The target is a carrier domain-containing protein from Orrella dioscoreae.

Target sequence: MPASAADTTTLTSVLQEEIAAALGVPHAALQEPDTRTLRERGLTSLQAIRVQYRVEERSGVQLGLADLLDASDLPALAQRLAGAPTPALPLQE

Starting antibody Fv: VH: QVQLVQSGAEVKKPGASVKVSCKAFGYTFTISADHWVRQAPGQGLEWVGWIFPLLELTRYAQKFQGRVTMTRDTSISTAYMELSRLRSDDTAVYYCARDNYLSGGAFDSWGQGTMVTVSS VL: DIQMTQSPSSVSASVGDRVTIACQASQYVSNYLNWYQQRPGKAPQLLIYKASSLHSGVPSRFSGSGSGTDFTLTINSLQPEDFATYYCQQNYRSPRTFGGGTKLEIK

Here is the predicted structure of the unmutated complex.
């Protein structure tokens, strides 16, 4: 799996497509800003596990279950998964 | 807890194929992949690939692409790994393992291993 | 592919000693780092997942730490049953890759 910024865009699209399919919503619904986590939007653990394997099959990146369910910003998640170092510093602490 | 029991040791000649089986007994997670990992004598562990039978997905390490096929017969709870065009450097113990999403995708169950020897 | 480098490759220690094993990933792997124990002639067994979480049934003398690229397995108060080979493994990307192993021998 490449770790460049171009790969982040591709991985964002893969995440949006697979999550939208799992939730049964249009792809566009995952492109809009939303402050809720995917868990709060109704993604179940079983759906998240299915997304994990589909994303890894397509992109070679293993998606952690908690990281997926607790995500609200898919581009930010994709950036982290593409291997761009993300500081571990909490912004609100 | 699941128990994974693998088929017996195999001796093959270069150019042949081998098919190793891995049967699950006891409690079985409905959402897991079967992984295959090999270990050449006196050496470390090498991941071969996984199959996720629920969605019929596979992913193989690049060095095995084109030579490995992983399948699962759900009716008998058995996973298979077939490796073709065998070479002497394919001599190894082949393990099946299951991931567990509750353990972060780690391999928390392993078969006992199957020795595959490739010799002239 | 993410290369995992373990050090040392072997260590001799006595019962009661504290042993530390290092594992370094060639690329960022977050905390998706597992540790396995393999006794001679046996399959590997999971010890630690997600860098620091103990697998069920693993004694508390085992601990893991680290994130990103640098990880450590520590065994406090070494016991006779701990003499084995230890492998780290990243599961952040395909292919999964293992460190070269650290053989722990009784002195």
């Amino acid at each position: 799996m490449p770790a460049s910024a171009a790969d982040t865009t591709t991985l964002t699209s893969v995440l949006q497509e697979e999550i939208a399919a799992a939730l049964g919503v249009p792809h566009a619904a995952l492109q809009e800003p939303d402050t809720r986590t995917l868990r709060e939007r109704g993604l179940t653990s079983l759906q998240a596990i299915r997304v994990q394997y589909r994303v890894e099959e397509r992109s070679g990146v293993q998606l952690g279950l908690a990281d997926l369910l607790d995500a609200s910003d898919l581009p930010a998640l994709a950036q982290r998964l593409a291997g761009a170092p993300t500081p571990a510093l909490p912004l609100q602490e | 807890q699941v128990q994974l029991v693998q088929s017996g040791a195999e001796v093959k000649k270069p150019g042949a194929s081998v098919k190793v089986s891995c049967k699950a007994f006891g409690y079985t997670f409905t959402i897991s992949a079967d992984h295959w990992v090999r270990q050449a004598p006196g050496q470390g562990l090498e991941w071969v690939g996984w199959i996720f039978p629920l969605l019929e997905l596979t992913r193989y390490a690049q060095k095995f692409q084109g030579r490995v096929t992983m399948t699962r017969d759900t009716s008998i709870s058995t996973a298979y790994m077939e490796l073709s065009r065998l070479r002497s450097d394919d001599t190894a113990v082949y393990y099946c393992a299951r991931d567990n999403y509750l353990s972060g995708g780690a391999f928390d169950s392993w078969g006992q291993g199957t020795m595959v020897t490739v010799s002239s | 592919d993410i290369q995992m480098t373990q050090s040392p490759s072997s260590v001799s220690a006595s019962v009661g000693d504290r042993v530390t094993i290092a594992c370094q990933a060639s690329q960022y792997v977050s905390n998706y780092l597992n540790w396995y124990q393999q006794r001679p002639g046996k399959a590997p067994q999971l010890l630690i997942y997600k860098a620091s979480s103990l697998h069920s049934g693993v004694p508390s003398r085992f601990s893991g730490s680290g994130s990103g690229t640098d990880f450590t397995l520590t065994i406090n108060s070494l016991q006779p049953e701990d003499f084995a080979t230890y492998y780290c493994q990243q599961n952040y990307r395909s292919p999964r890759t293992f460190g070269g192993g650290t053989k722990l021998e009784i002195k």

All structures here are computed, and every binding outcome is judged from a modelled interface rather than measured.

Round 1 makes the substitution H:I31→T (H: and L: mark the binder's heavy and light chains, target residues have no prefix, and each chain is numbered sequentially). This CDR-H1 isoleucine rests against L46 and I49. The variant is predicted to bind about as strongly as the start, which remains the working design. Threonine keeps I49 but loses L46, and light-chain hydrogen bonds to the backbone of Q62 and G64 also lapse. The L46 contact appears dispensable.

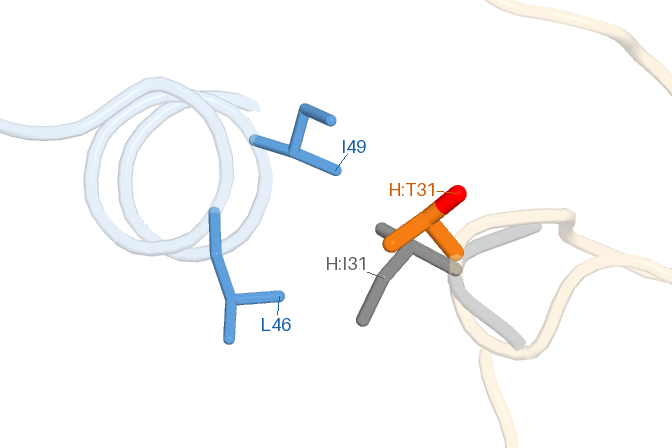
H:I31→T beside L46 and I49, with the old side chain gray, the new one orange and target residues blue. These views use one predicted model apiece and draw its polar contacts as dashes; the text goes by what most predictions agree on, which may be fewer bonds.

Round 2 tests L:Y28→L in CDR-L1, where the tyrosine has no lasting contact with the target. The change leaves predicted affinity essentially unaltered and is not kept. Leucine reaches P87, but this contact near the end of the target chain seems to add little.

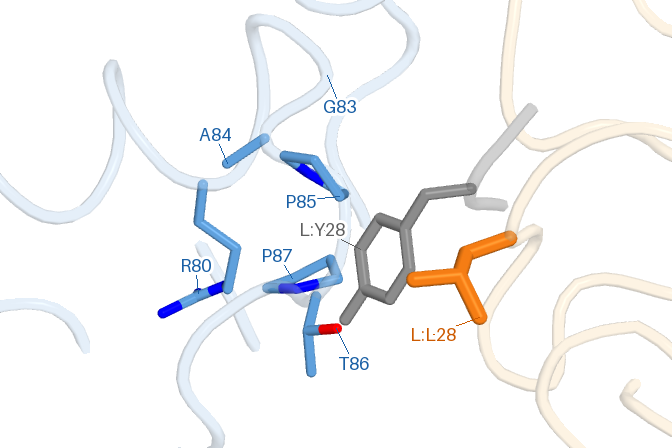
L:Y28→L with R80 and the stretch from G83 to P87.

Round 3 introduces H:Y101→D in CDR-H3, replacing a ring that lies against I49 and L65. For binding, the substitution is predicted to be very harmful, and tyrosine stays. The variant cannot be placed reliably on the target, so its contacts are unknown. A short, charged side chain is probably a poor cover for these hydrophobic residues.

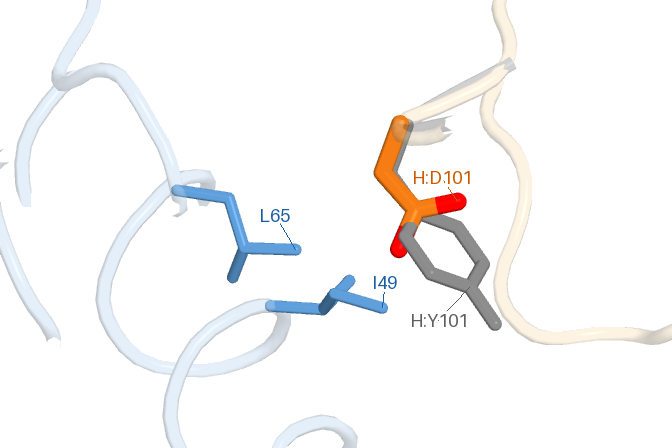
H:Y101→D with I49 and L65.

Round 4 tries H:D99→N, also in CDR-H3, where the aspartate hydrogen-bonds to Y53. For this binder, the substitution is expected to hinder binding, and it is dropped. No dependable model of the complex emerges. Asparagine has nearly the same shape, which suggests that the charge matters, perhaps because a carboxylate is a stronger acceptor for the tyrosine hydroxyl.

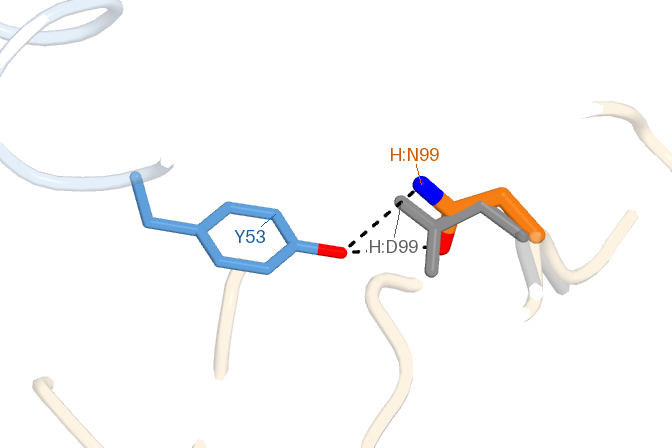
H:D99→N with Y53.

Round 5 replaces the same partner of Y53 through H:D99→R. Carrying arginine, the binder is predicted to attach far less firmly, so aspartate remains. The binding geometry is again uncertain. Arginine reverses the charge, adds bulk and cannot accept a hydrogen bond with its side chain, any of which could contribute.

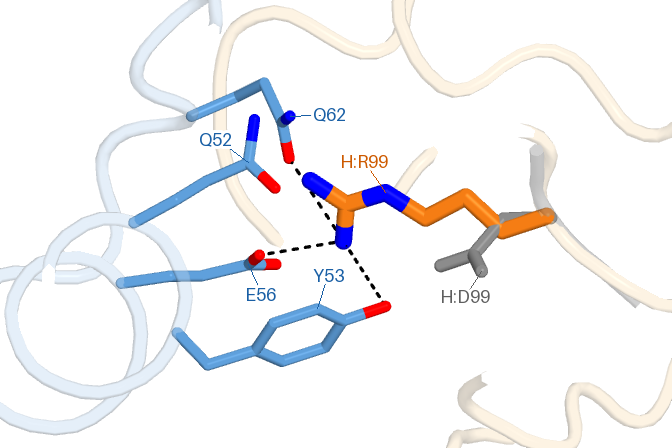
H:D99→R with Q52, Y53, E56 and Q62.

Round 6 makes L:R96→K in CDR-L3, where arginine forms a salt bridge with E56 and a hydrogen bond to Q62. Computed binding is about steady, and the working design keeps arginine. Lysine preserves both interactions, so either cation seems to serve. Elsewhere, the light chain gains packing on V61, Q62 and G83, while H:R59 loses hold of E56 and L:R93 of L81.

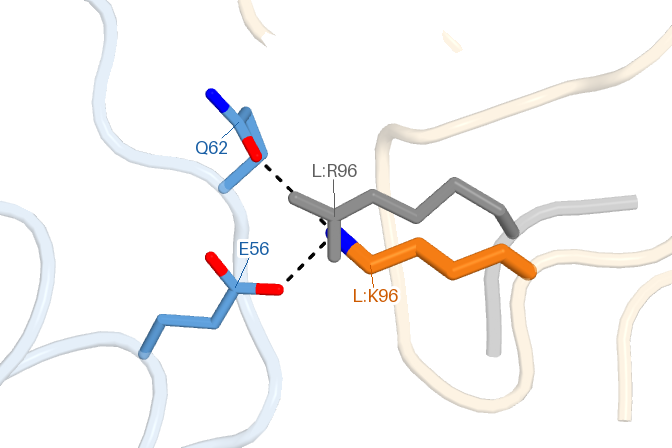
L:R96→K with E56 and Q62.

Round 7 tests H:G105→N in CDR-H3, where glycine only grazes Q62. The variant is predicted to bind more strongly, and it becomes the working design. Asparagine hydrogen-bonds to Q52 and Y53 and rests on Q62, which L:Y32 now also touches. The amide likely fills unused space among polar groups that can pair with it.

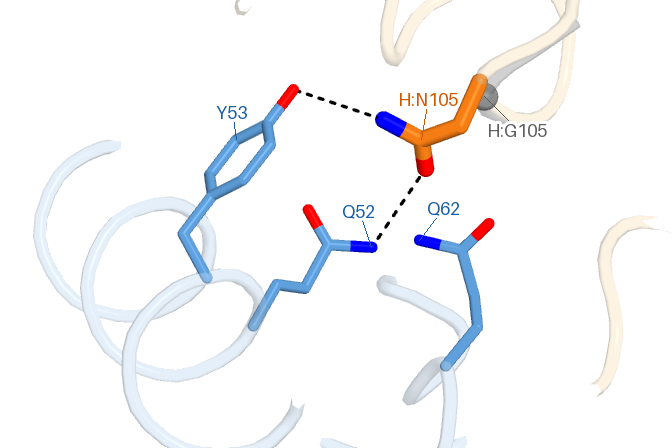
H:G105→N with Q52, Y53 and Q62.

Round 8 applies H:D99→L to the aspartate that hydrogen-bonds to Y53. The change sharply decreases predicted affinity and is discarded. The model offers no trustworthy arrangement of the complex. Leucine is roughly the size of aspartate but has no polar group, so filling the space is apparently not enough.

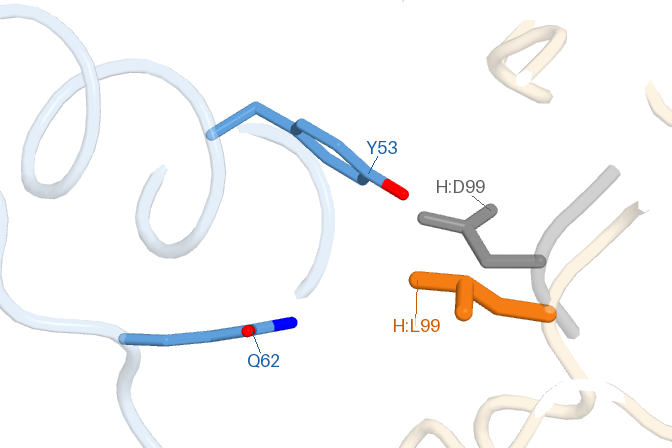
H:D99→L with Y53 and Q62.

Round 9 introduces H:R59→Y in CDR-H2. The arginine touches E56 and G60 and hydrogen-bonds to the backbone of E57. For modelled binding, the substitution is of little consequence, and it is not adopted. Tyrosine lies against E56, E57 and G60 without that bond, while H:W50 loses contact with E57 and L:Y32 with Q62. The ring's packing may roughly offset these losses.

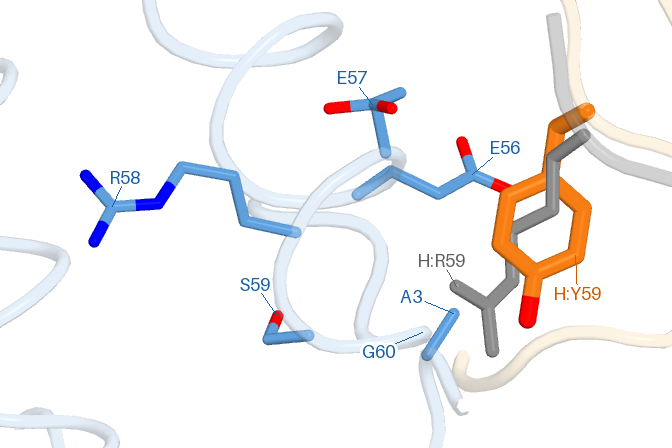
H:R59→Y with A3 and the stretch from E56 to G60.

Round 10 tries H:L55→E in CDR-H2, where leucine sits against R50 and R54. The substitution is predicted to help binding and joins H:G105→N in the working design. Glutamate keeps the packing and adds salt bridges to both arginines, probably because its methylene groups can lie along their side chains while its carboxylate meets their charges. In addition, H:F52 now packs against I49 and H:D99 against Y53, while H:R59 no longer rests on E56.

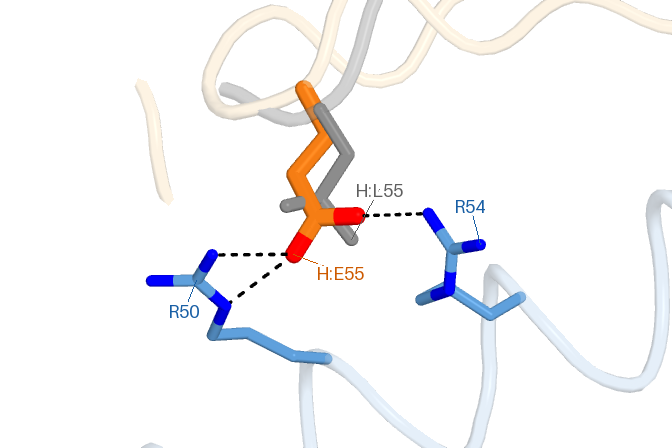
H:L55→E with R50 and R54.

Round 11 makes H:F52→L in the same loop, replacing the ring that contacts I49 and Y53. Carrying leucine, the binder is expected to attach much less firmly, and phenylalanine is retained. Leucine still touches Y53 but misses I49. Its neighbours lose packing too: H:W50 with E57, H:L54 with R50, and H:E55 with R54. The ring may therefore seat the whole loop against the target helix.

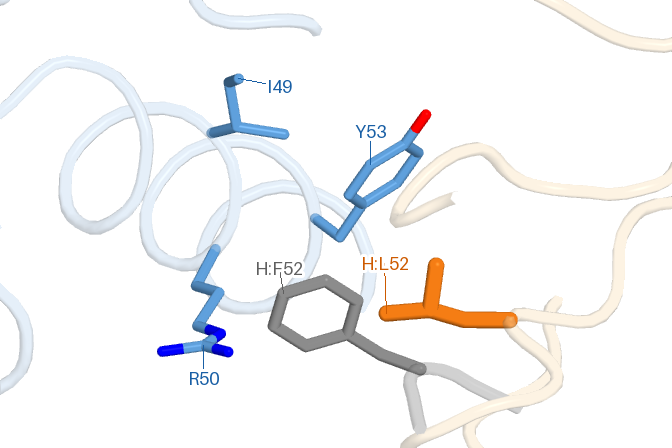
H:F52→L with I49, R50 and Y53.

Round 12 tests L:R96→Y at the arginine that forms a salt bridge with E56. Predicted binding is lower, so arginine stays. Tyrosine touches and hydrogen-bonds to E56, but L:S94 loses its own bond to that residue and H:F52 loses I49. Taken with the tolerated lysine, this suggests that E56 is better matched by a positive charge than by a neutral donor.

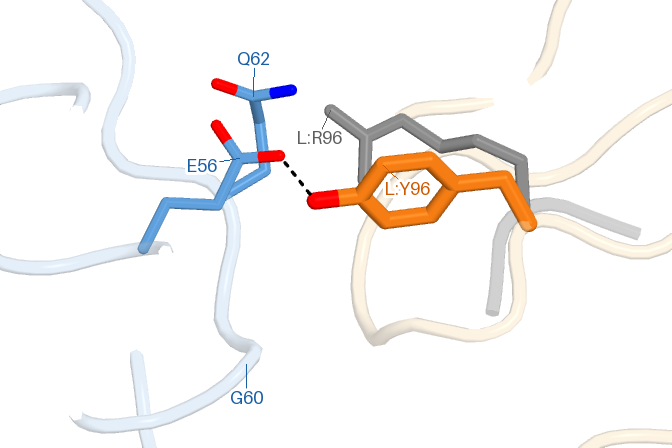
L:R96→Y with E56, G60 and Q62.

Round 13 introduces H:S32→T in CDR-H1, where serine makes only glancing contact with Y53. The variant is expected to bind about as strongly and is not carried forward. Threonine is just as marginal to Y53, so its extra methyl group seems to find nothing to do.

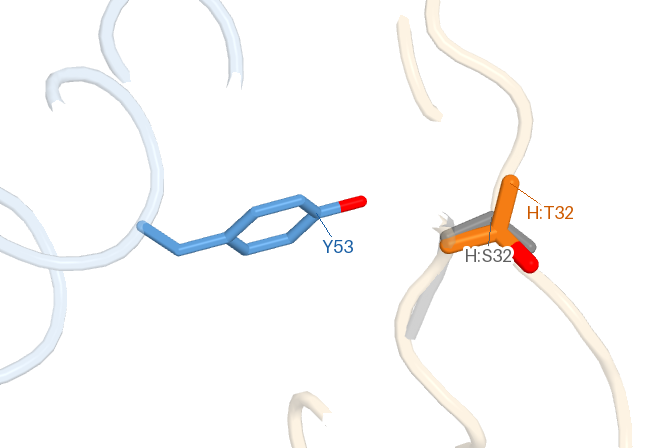
H:S32→T with Y53.

Round 14 tries L:N91→Y in CDR-L3, where asparagine hydrogen-bonds to Q62. The change decreases computed affinity and is set aside. Tyrosine scarcely meets Q62, and H:E55 loses its packing on R54. The bulky ring probably cannot place a polar group where the small amide does.

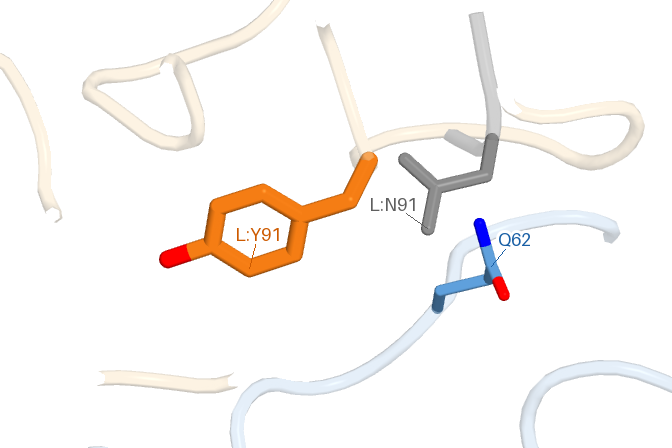
L:N91→Y with Q62.

Round 15 makes H:D99→A, at an aspartate that now both packs against and hydrogen-bonds to Y53. For binding, this is predicted to be very harmful, and the working design is unchanged. Alanine holds no consistent contact, and H:W50 loses E56 and E57, although L:N91 gains a backbone hydrogen bond to Q62 and L:Y92 touches V61. The position appears to need a compact hydrogen-bond acceptor: asparagine, which still offers one, costs less than arginine, leucine or alanine.

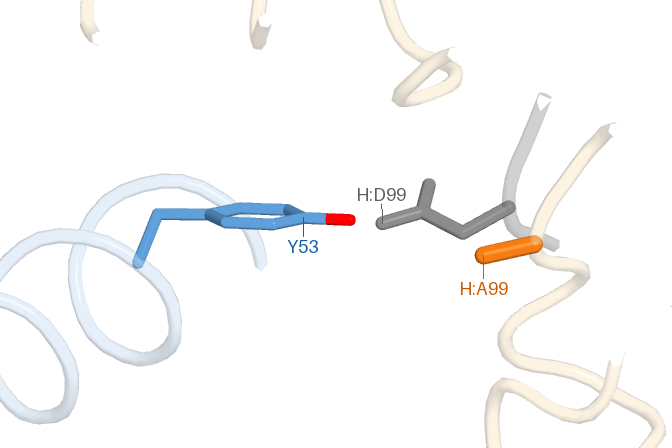
H:D99→A with Y53.

Round 16 tests L:Y92→L in CDR-L3. The tyrosine rests on L81 and hydrogen-bonds to the backbone of R80, L81 and G83, while its main chain pairs with that of Q62. The substitution is predicted to help binding and is kept. Leucine retains the main-chain pairing and the L81 packing but gives up the other bonds, and L:R96 gains packing on Q62 as L:Y32 loses it. These contacts do not readily explain the gain, though an aliphatic side chain may suit L81 better.

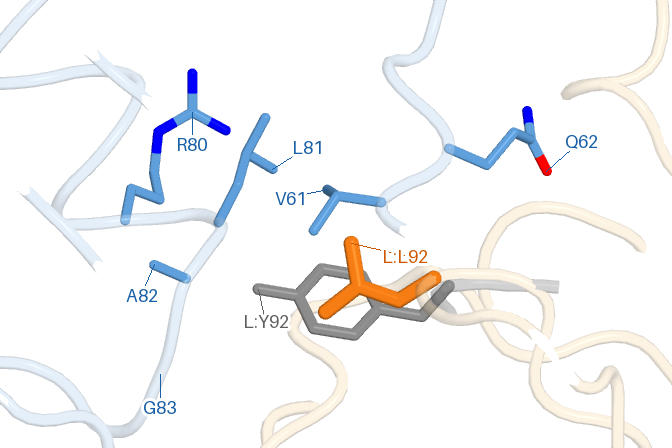
L:Y92→L with V61, Q62 and the stretch from R80 to G83.

The best design overall combines H:G105→N, H:L55→E and L:Y92→L. Its interface is modelled with confidence, and it is predicted to bind far better than the start.

Final sequence: VH: QVQLVQSGAEVKKPGASVKVSCKAFGYTFTISADHWVRQAPGQGLEWVGWIFPLEELTRYAQKFQGRVTMTRDTSISTAYMELSRLRSDDTAVYYCARDNYLSGNAFDSWGQGTMVTVSS VL: DIQMTQSPSSVSASVGDRVTIACQASQYVSNYLNWYQQRPGKAPQLLIYKASSLHSGVPSRFSGSGSGTDFTLTINSLQPEDFATYYCQQNLRSPRTFGGGTKLEIK

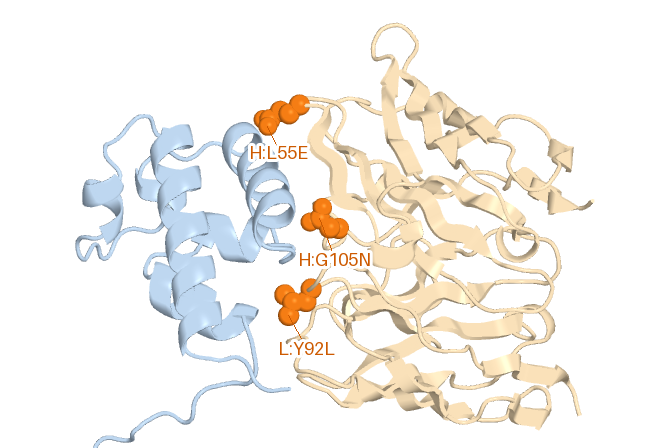
The whole final complex, with the target pale blue, the binder pale orange and side chains that differ from the start as orange spheres.

Against this target, the predictions favor a binder that surrounds Y53 and complements the charges on its helix. Around Y53, that means aspartate at H:99 and an aromatic ring at H:52, alongside H:W50 and H:A33, which make contact but are untested. The ring of H:Y101 covers hydrophobic I49 and L65. Glutamate at H:55 answers R50 and R54, while arginine or lysine at L:96 answers E56. Near Q52 and Q62, small amides are preferred at H:105 and L:91, and leucine is favored over tyrosine at L:92, beside L81.

The predictions disfavor removing the H:99 carboxylate, trading the ring at H:52 for leucine or the one at H:101 for aspartate, and placing tyrosine at L:91 or L:96. They are largely indifferent to the substitutions tried at H:31, H:32, H:59 and L:28.